# Fitting a minibinder to a Rozella allomycis importin domain

A tryptophan, with its broad aromatic ring, stands out in the largely helical site on this target, the Importin N-terminal domain-containing protein from Rozella allomycis. Every structure and binding outcome here is computed by a prediction model, not measured.

Target sequence: MEKVLEALQVLYFSSDNSEKRKANKWLESFQTTKNAWTIVDMILSNNSYGPEPLLFAAQTLRKKAREGVC

Starting binder: SKELEKELIALLKEVAKEVSPEARKEIEEAIKEIDDIESMKEVIKIAIKALIDDVIKGKSDEEQAKLLYKLASEFIRLRIIQREAAEELANQ

Structure prediction before any mutation:
Amino acid sequence: MEKVLEALQVLYFSSDNSEKRKANKWLESFQTTKNAWTIVDMILSNNSYGPEPLLFAAQTLRKKAREGVC
Amino acid sequence: SKELEKELIALLKEVAKEVSPEARKEIEEAIKEIDDIESMKEVIKIAIKALIDDVIKGKSDEEQAKLLYKLASEFIRLRIIQREAAEELANQ
């Protein structure tokens, strides 16, 4: 969880384009893992997360559901 | 809009058929409380939670995956609508 939130912070709020690209690649790789299902569940279970984690969770869910449940 | 709400309610009724009796009751009660985009997003989250547990346990099937795809798509659509509305206000 902490690594996901840290990467989203970089992706949306960093002024360093190289760091943003690294964060995006890490997040895309993370989305292909089985742990991504658990992270989506955790984000959607707690209303205290901001709009960026919520959007990431929905996008991840849609992507994984399209590929089948893996 | 009314079209989005009707489409969402039809989807939620399909989800209710695929979930536990407890989750079905929760979804059906939440449908009655739909009033705005925030309440639509909340009921989508309830429906996703009801299905995703089976995925985490490795017990999901193709129909549940199709329903999850549709629910995630509706959530994203509603968020885009809200963001566009906020941008319109900020530009006035």
């Amino acid at each position: 969880m902490e690594k996901v939130l840290e990467a989203l912070q970089v992706l949306y709020f960093s002024s360093d384009n190289s760091e943003k690209r690294k964060a995006n690649k890490w997040l895309e790789s993370f989305q292909t893992t089985k742990n991504a299902w658990t992270i989506v569940d955790m984000i959607l279970s707690n209303n205290s997360y901001g709009p960026e984690p919520l959007l990431f969770a929905a996008q991840t869910l849609r992507k994984k559901a399209r590929e089948g449940v893996c | 809009s009314k079209e989005l709400e009707k489409e969402l309610i039809a989807l939620l009724k399909e989800v209710a058929k695929e979930v536990s009796p407890e989750a079905r009751k929760e979804i059906e009660e939440a449908i009655k409380e739909i009033d705005d985009i925030e309440s639509m997003k909340e009921v989508i989250k309830i429906a996703i939670k009801a299905l995703i547990d089976d995925v985490i346990k490795g017990k999901s099937d193709e129909e549940q995956a199709k329903l999850l795809y549709k629910l995630a798509s509706e959530f994203i659509r509603l968020r885009i609508i809200q963001r566009e509305a906020a941008e319109e206000l900020a530009n006035q």

The 92-residue binder meets the target with helices 3 and 4. Each design makes substitutions in the current lead, the best binder so far, and is compared with it.

## I52->T

If you tried I52->T, what would you anticipate for predicted binding? A decline, so the starting binder remains the lead. In helix 3, I52 rests against target W37, V40 and D41. Threonine is smaller and more polar, which may weaken that packing, but the model cannot place this design reliably.

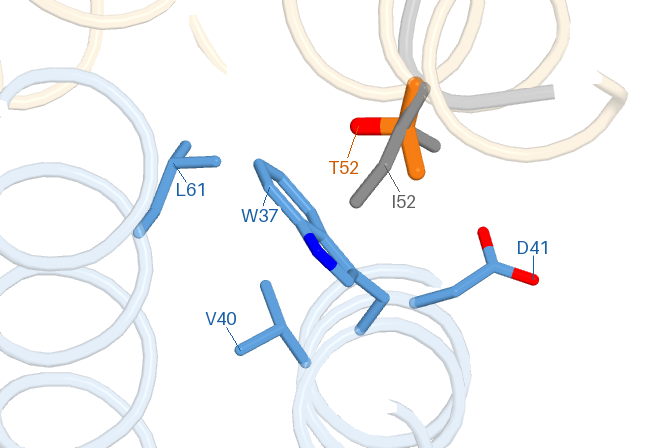
I52->T overlaid on the earlier pose near target W37, V40, D41 and L61, with the old side chain gray, the new one orange and target residues blue. The close-ups each come from a single predicted structure, whose polar contacts are dashed; the text follows the consensus of the predictions, so the two can differ.

## K49->F, I56->M and I76->Y

Do these substitutions strengthen predicted binding? No, it weakens, and they are dropped. Binder K49 forms a salt bridge with target D41 and a hydrogen bond to S45, neither of which phenylalanine can make. Binder I56 touches D41, and I76 lies against target A58, Q59 and R62. With no dependable pose, blame cannot be assigned.

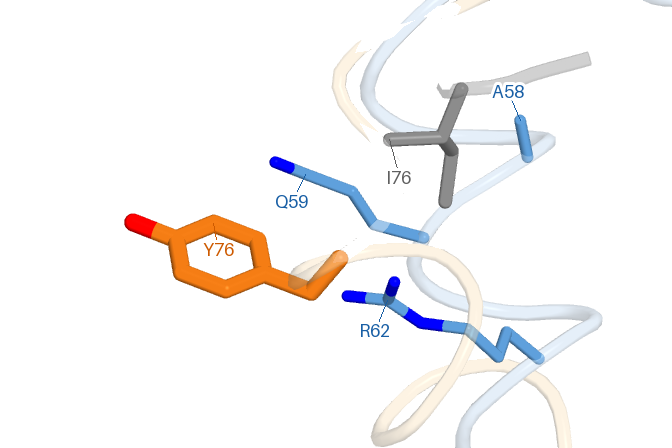
I76->Y overlaid on the earlier pose, beside target A58, Q59 and R62.

## I48->V, K49->Q and I52->M

Could you check whether this trio gives the target a stronger predicted partner? No, a weaker one, and the lead stands. The substitutions shorten binder I48, which contacts target L44 and L61, remove the charge facing D41, and put a flexible chain beside W37. The pose is again too uncertain to show which matters.

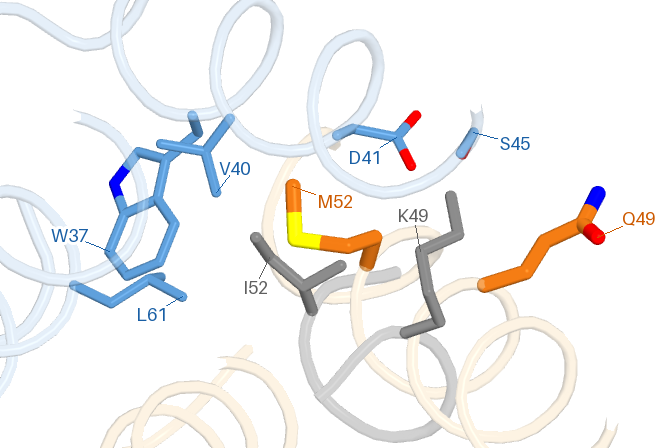
I52->M and K49->Q with target W37, V40, D41, S45 and L61.

## K49->H

Can you tell whether K49->H improves predicted affinity? Yes, greatly, and this becomes the current lead. Histidine replaces lysine's salt bridge to target D41 with a hydrogen bond. Binder I56 gains contact with target W37 and binder F75 with target L54, while binder K45 leaves target L44. The compact ring may let both helices settle more closely while still satisfying the aspartate.

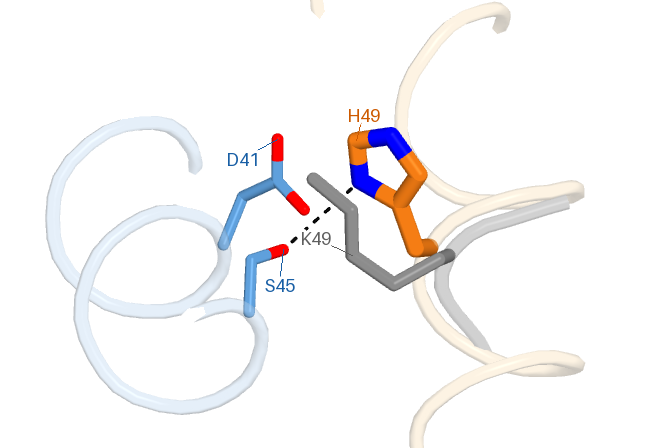
K49->H beside target D41 and S45.

## K45->R, A72->T and S73->D

With these substitutions, would the modelled complex be more or less stable? Much less stable, so none is kept. Binder R45 adds a hydrogen bond to the backbone of target L44, and binder D73 forms a salt bridge with target R62. Binder T72 keeps alanine's neighbors, target L61 and R62, but the new contacts of the previous design with W37 and L54 disappear. Threonine's branch may crowd the interface, though it is not tested alone.

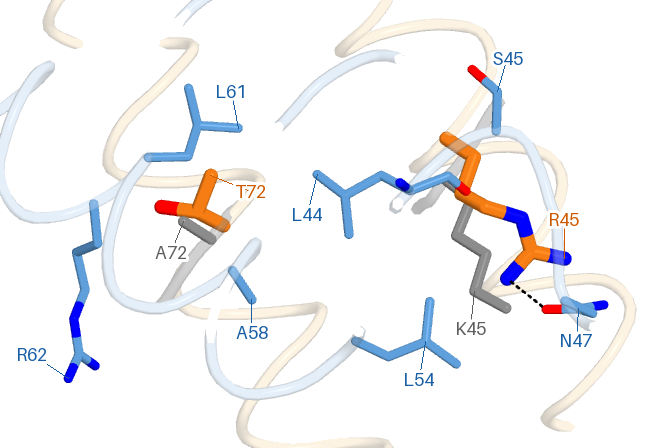
A72->T and K45->R among target L44, S45, N47, L54, A58, L61 and R62.

## L68->I

Is the L68->I design worse at predicted binding than the current lead? Yes, far worse, and leucine stays. In helix 4, L68 sits on target L61. Isoleucine also reaches target W37, but the binder shifts: its I48 and A72 lose L61, and its Y69 loses target R66. Branching nearer the backbone seems to fit poorly here.

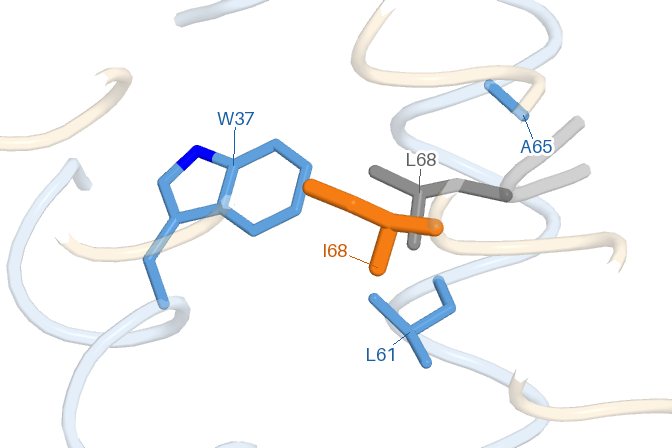
L68->I with target W37, L61 and A65.

## R79->S

What would you expect R79->S to do to predicted binding? It brings an improvement, making this the current lead. In helix 4, R79 leans on target L55, which serine only grazes. Binder I76 now reaches L55 and binder F75 reaches target L44, although binder V55 loses target V69. Removing a long, charged chain probably lets nonpolar neighbors close in.

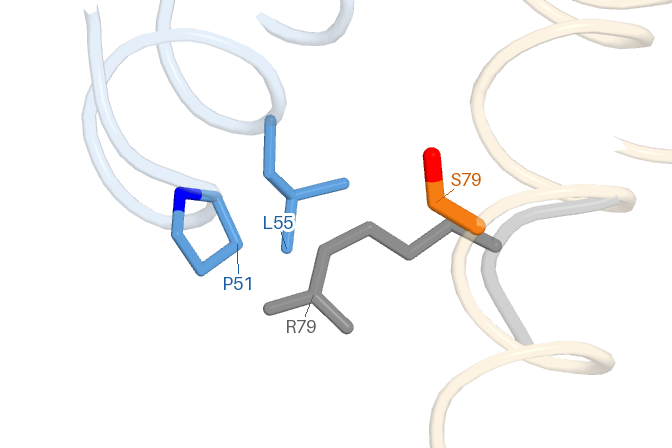
R79->S near target P51 and L55.

## E62->S, A65->F and S73->G

Does this combination strengthen predicted binding? No, it stays about the same, and the lead is unchanged. Binder F65 spreads over target W37, G68 and V69, where alanine had little contact. Binder positions 62 and 73 only brush the target, before and after. Glycine's cost to helix stability might offset the added packing.

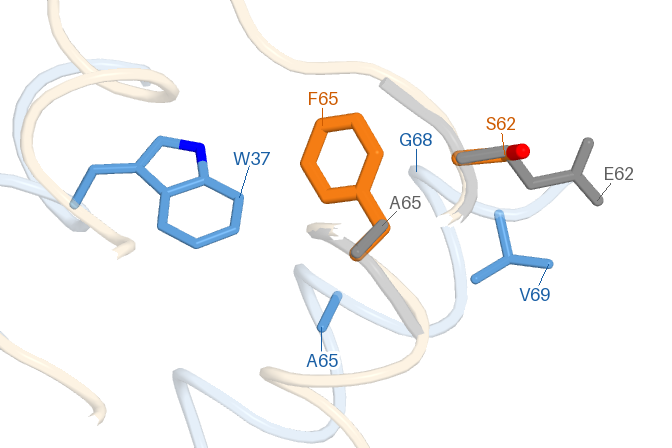
A65->F and E62->S with target W37, A65, G68 and V69.

## K45->R

Does K45->R alone give the target a stronger predicted partner? No, an equivalent one, so it is not adopted here. Lysine hydrogen-bonds to target N47, whereas arginine lies against target L44 and N47 and bonds to the L44 backbone. Binder H49 loses a hydrogen bond to target S45, so the exchange may simply balance.

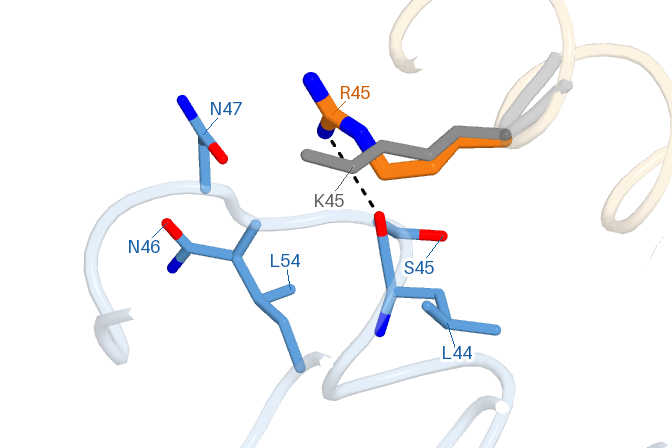
K45->R beside target L44, S45, N46, N47 and L54.

## K45->R, I52->V and A65->M

Would you say these substitutions improve predicted affinity? Yes, it improves, and all three enter the current lead. Binder R45 again bonds to the target L44 backbone, V52 keeps isoleucine's contacts with target W37 and D41, and M65 extends to target W37 and V69. Binder L68 also gains W37, and binder I56 gains target T38. Since arginine alone is neutral, closer nonpolar packing around the tryptophan is a plausible cause, but neither valine nor methionine is isolated.

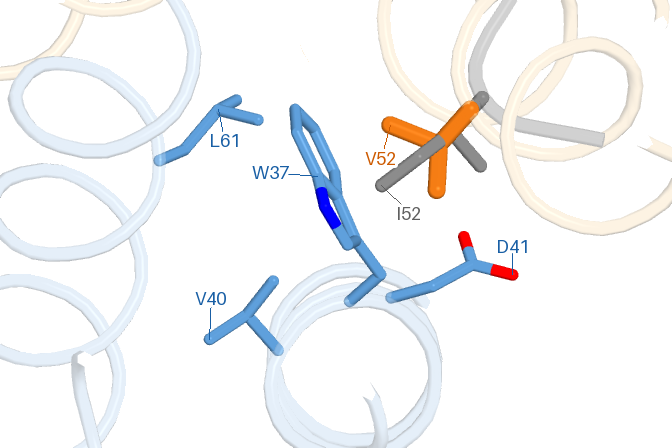
I52->V with target W37, V40, D41 and L61.

## S73->E

If S73->E went into the binder, would the modelled complex be more or less stable? About equally stable, and serine stays. Glutamate lies against target R62, which serine scarcely reaches, but forms no salt bridge. This position in helix 4 appears peripheral.

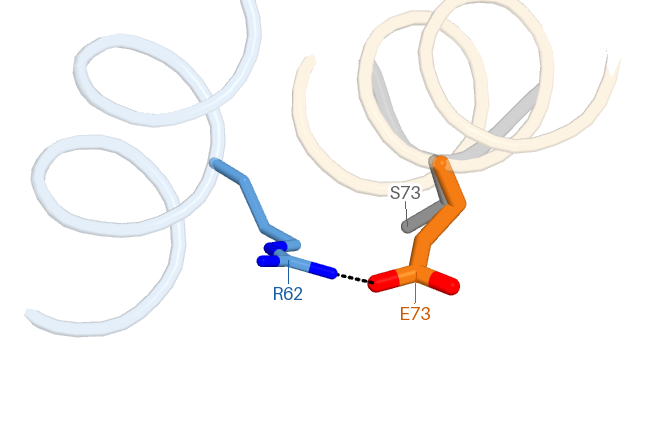
S73->E beside target R62.

## Y69->R

Is Y69->R predicted to bind worse than the current lead? Yes, much worse, and it is discarded. Binder Y69 rests against target R62 and R66. Another positive charge would likely repel these arginines, although the model finds no trustworthy pose to confirm it.

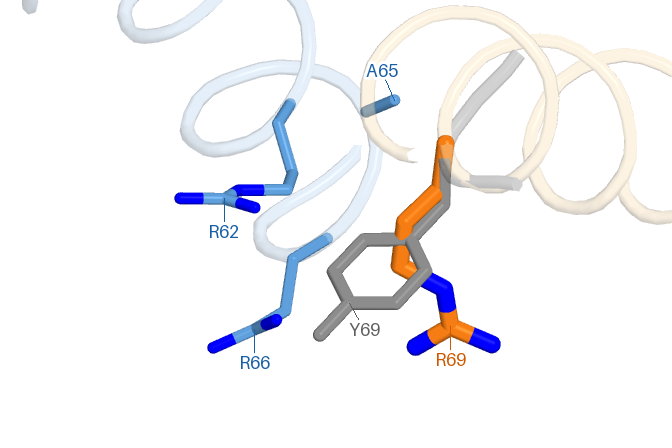
Y69->R with target R62, A65 and R66.

## I48->W, I56->T and Y69->D

What outcome for predicted binding would you anticipate from these together? A steep decline, leaving the lead in place. Binder W48 adds target A58 to isoleucine's contacts with L44 and L61, while binder T56 keeps target W37 but loses T38. Binder D69 trades tyrosine's packing for a salt bridge with target R66. Binder F75 loses L44, perhaps displaced by the bulky tryptophan, but any of the substitutions could contribute.

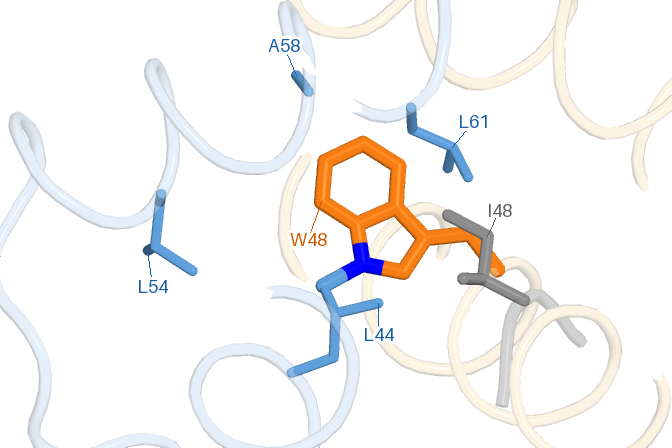
I48->W among target L44, L54, A58 and L61.

## V55->K

Does V55->K strengthen predicted binding? No, it weakens sharply, so valine stays. Both side chains touch target W37 from helix 3, but with lysine, binder M65 loses target V69. A long, charged residue probably disturbs this nonpolar cluster.

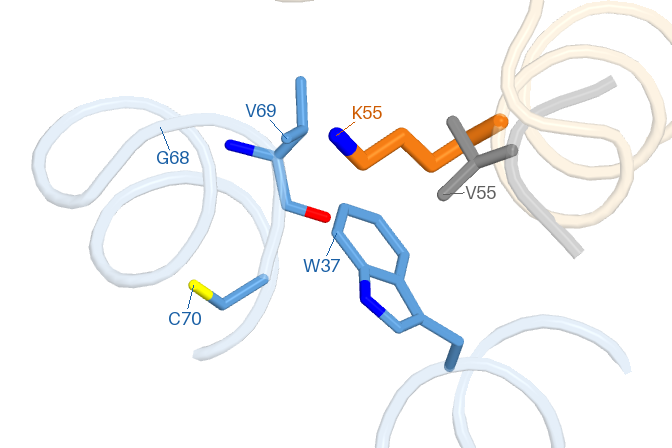
V55->K near target W37, G68, V69 and C70.

## E33->K, V52->T and F75->Y

Can you work out whether this set makes a stronger predicted partner? No, a comparable one, and it is not carried forward. Binder position 33, in helix 2, has no lasting target contact either way. Binder Y75 retains phenylalanine's contacts with target L44, L54 and A58, while binder T52 keeps target D41 but loses W37. Threonine is tolerated here despite its cost in the starting binder, perhaps because more residues now hold the tryptophan.

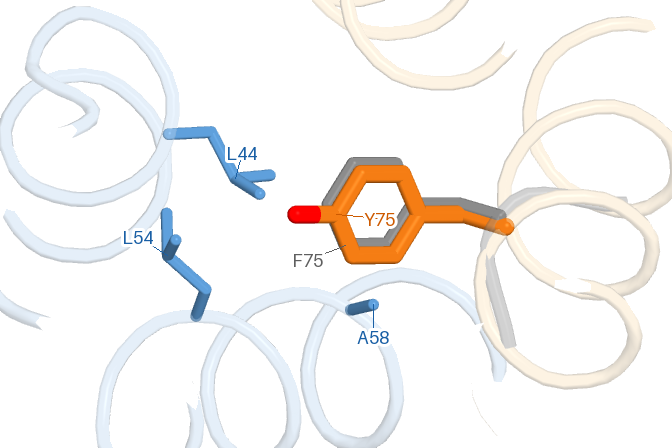
F75->Y with target L44, L54 and A58.

## Y69->I

Does Y69->I improve predicted affinity? No, affinity is steady, and the lead keeps tyrosine. Isoleucine holds on to target R66 and exchanges target R62 for A65, while binder M65 moves from target V69 to A65. An aromatic ring seems unnecessary here if an uncharged side chain supplies the packing.

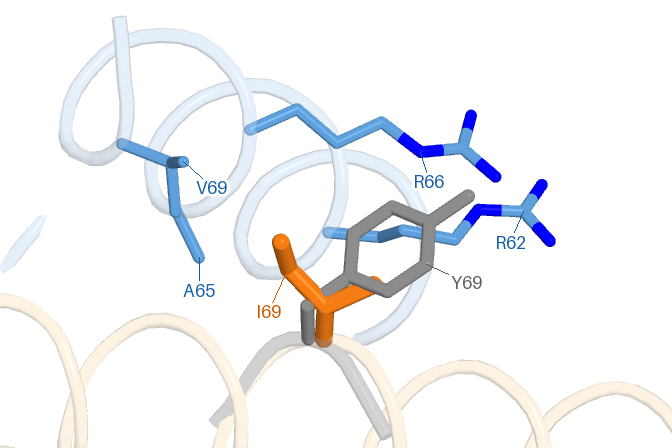
Y69->I beside target R62, A65, R66 and V69.

## I76->A

Would I76->A make the modelled complex more or less stable? Far less stable, so isoleucine remains. From helix 4, I76 covers target L55, A58, Q59 and R62, whereas alanine only skims L55 and A58. The lost bulk probably leaves a gap in the interface.

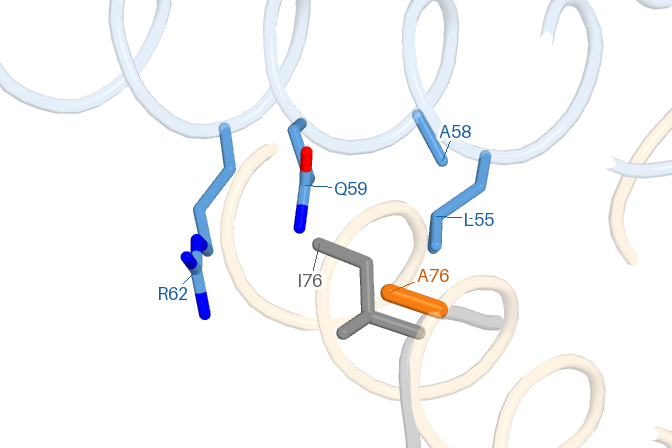
I76->A with target L55, A58, Q59 and R62.

## R45->H

Is R45->H worse at predicted binding than the current lead? Yes, worse, and arginine is retained. Histidine touches target L44 and S45 but gives up N47 and the hydrogen bond to the L44 backbone. Binder I56 also loses target W37. The ring is probably too short for the bonds that lysine and arginine make.

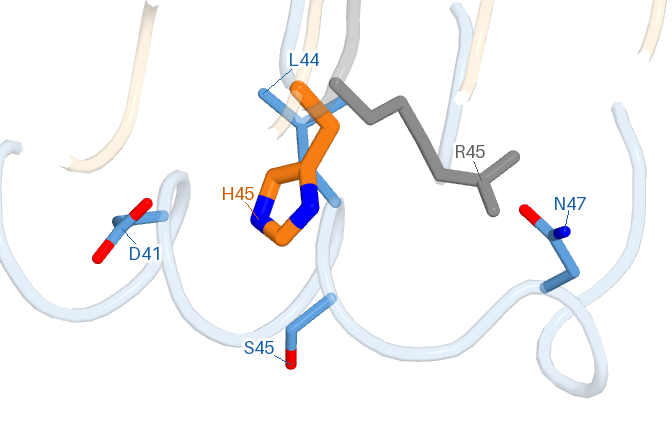
R45->H near target D41, L44, S45 and N47.

## What this target wants from a binder

The best design overall carries K45->R, K49->H, I52->V, A65->M and R79->S. It is predicted to bind far better than the starting binder, and its interface is modelled with confidence.

Final binder: SKELEKELIALLKEVAKEVSPEARKEIEEAIKEIDDIESMKEVIRIAIHALVDDVIKGKSDEEQMKLLYKLASEFIRLSIIQREAAEELANQ

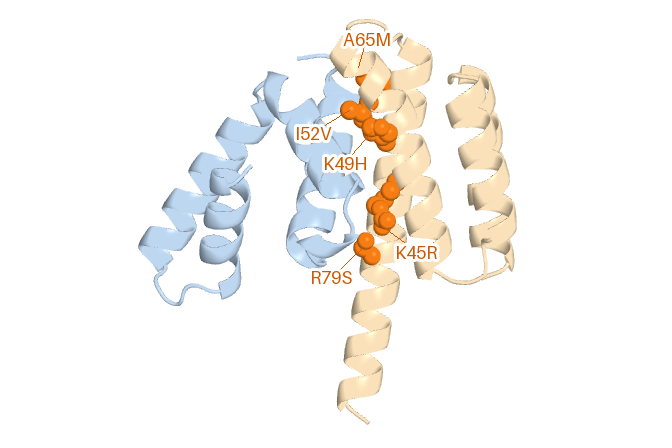
The final complex, with the target pale blue, the binder pale orange and side chains that differ from the start as orange spheres.

The predictions favor nonpolar packing around target W37, supplied by binder V52, V55, I56, M65 and L68. Toward the other end, binder I48 and F75 cover target L44 and its neighbors, and a substantial hydrophobic residue at binder position 76 fills the space by target L55 and A58. The small binder A72 fits against target L61 and R62.

Among polar contacts, the models prefer histidine at binder position 49, facing target D41, and a long hydrogen-bond donor at 45. Binder position 69 accepts tyrosine or isoleucine, and 79 does better with serine than arginine.

The predictions argue against positive charge at binder positions 55 and 69, isoleucine at 68, alanine at 76 and histidine at 45. Extra bulk at 48 or 72 is suspect, though tested only in combination. Designs that add salt bridges to the target's arginines fare poorly alongside their other substitutions, so such a bond is no sign by itself of better predicted binding.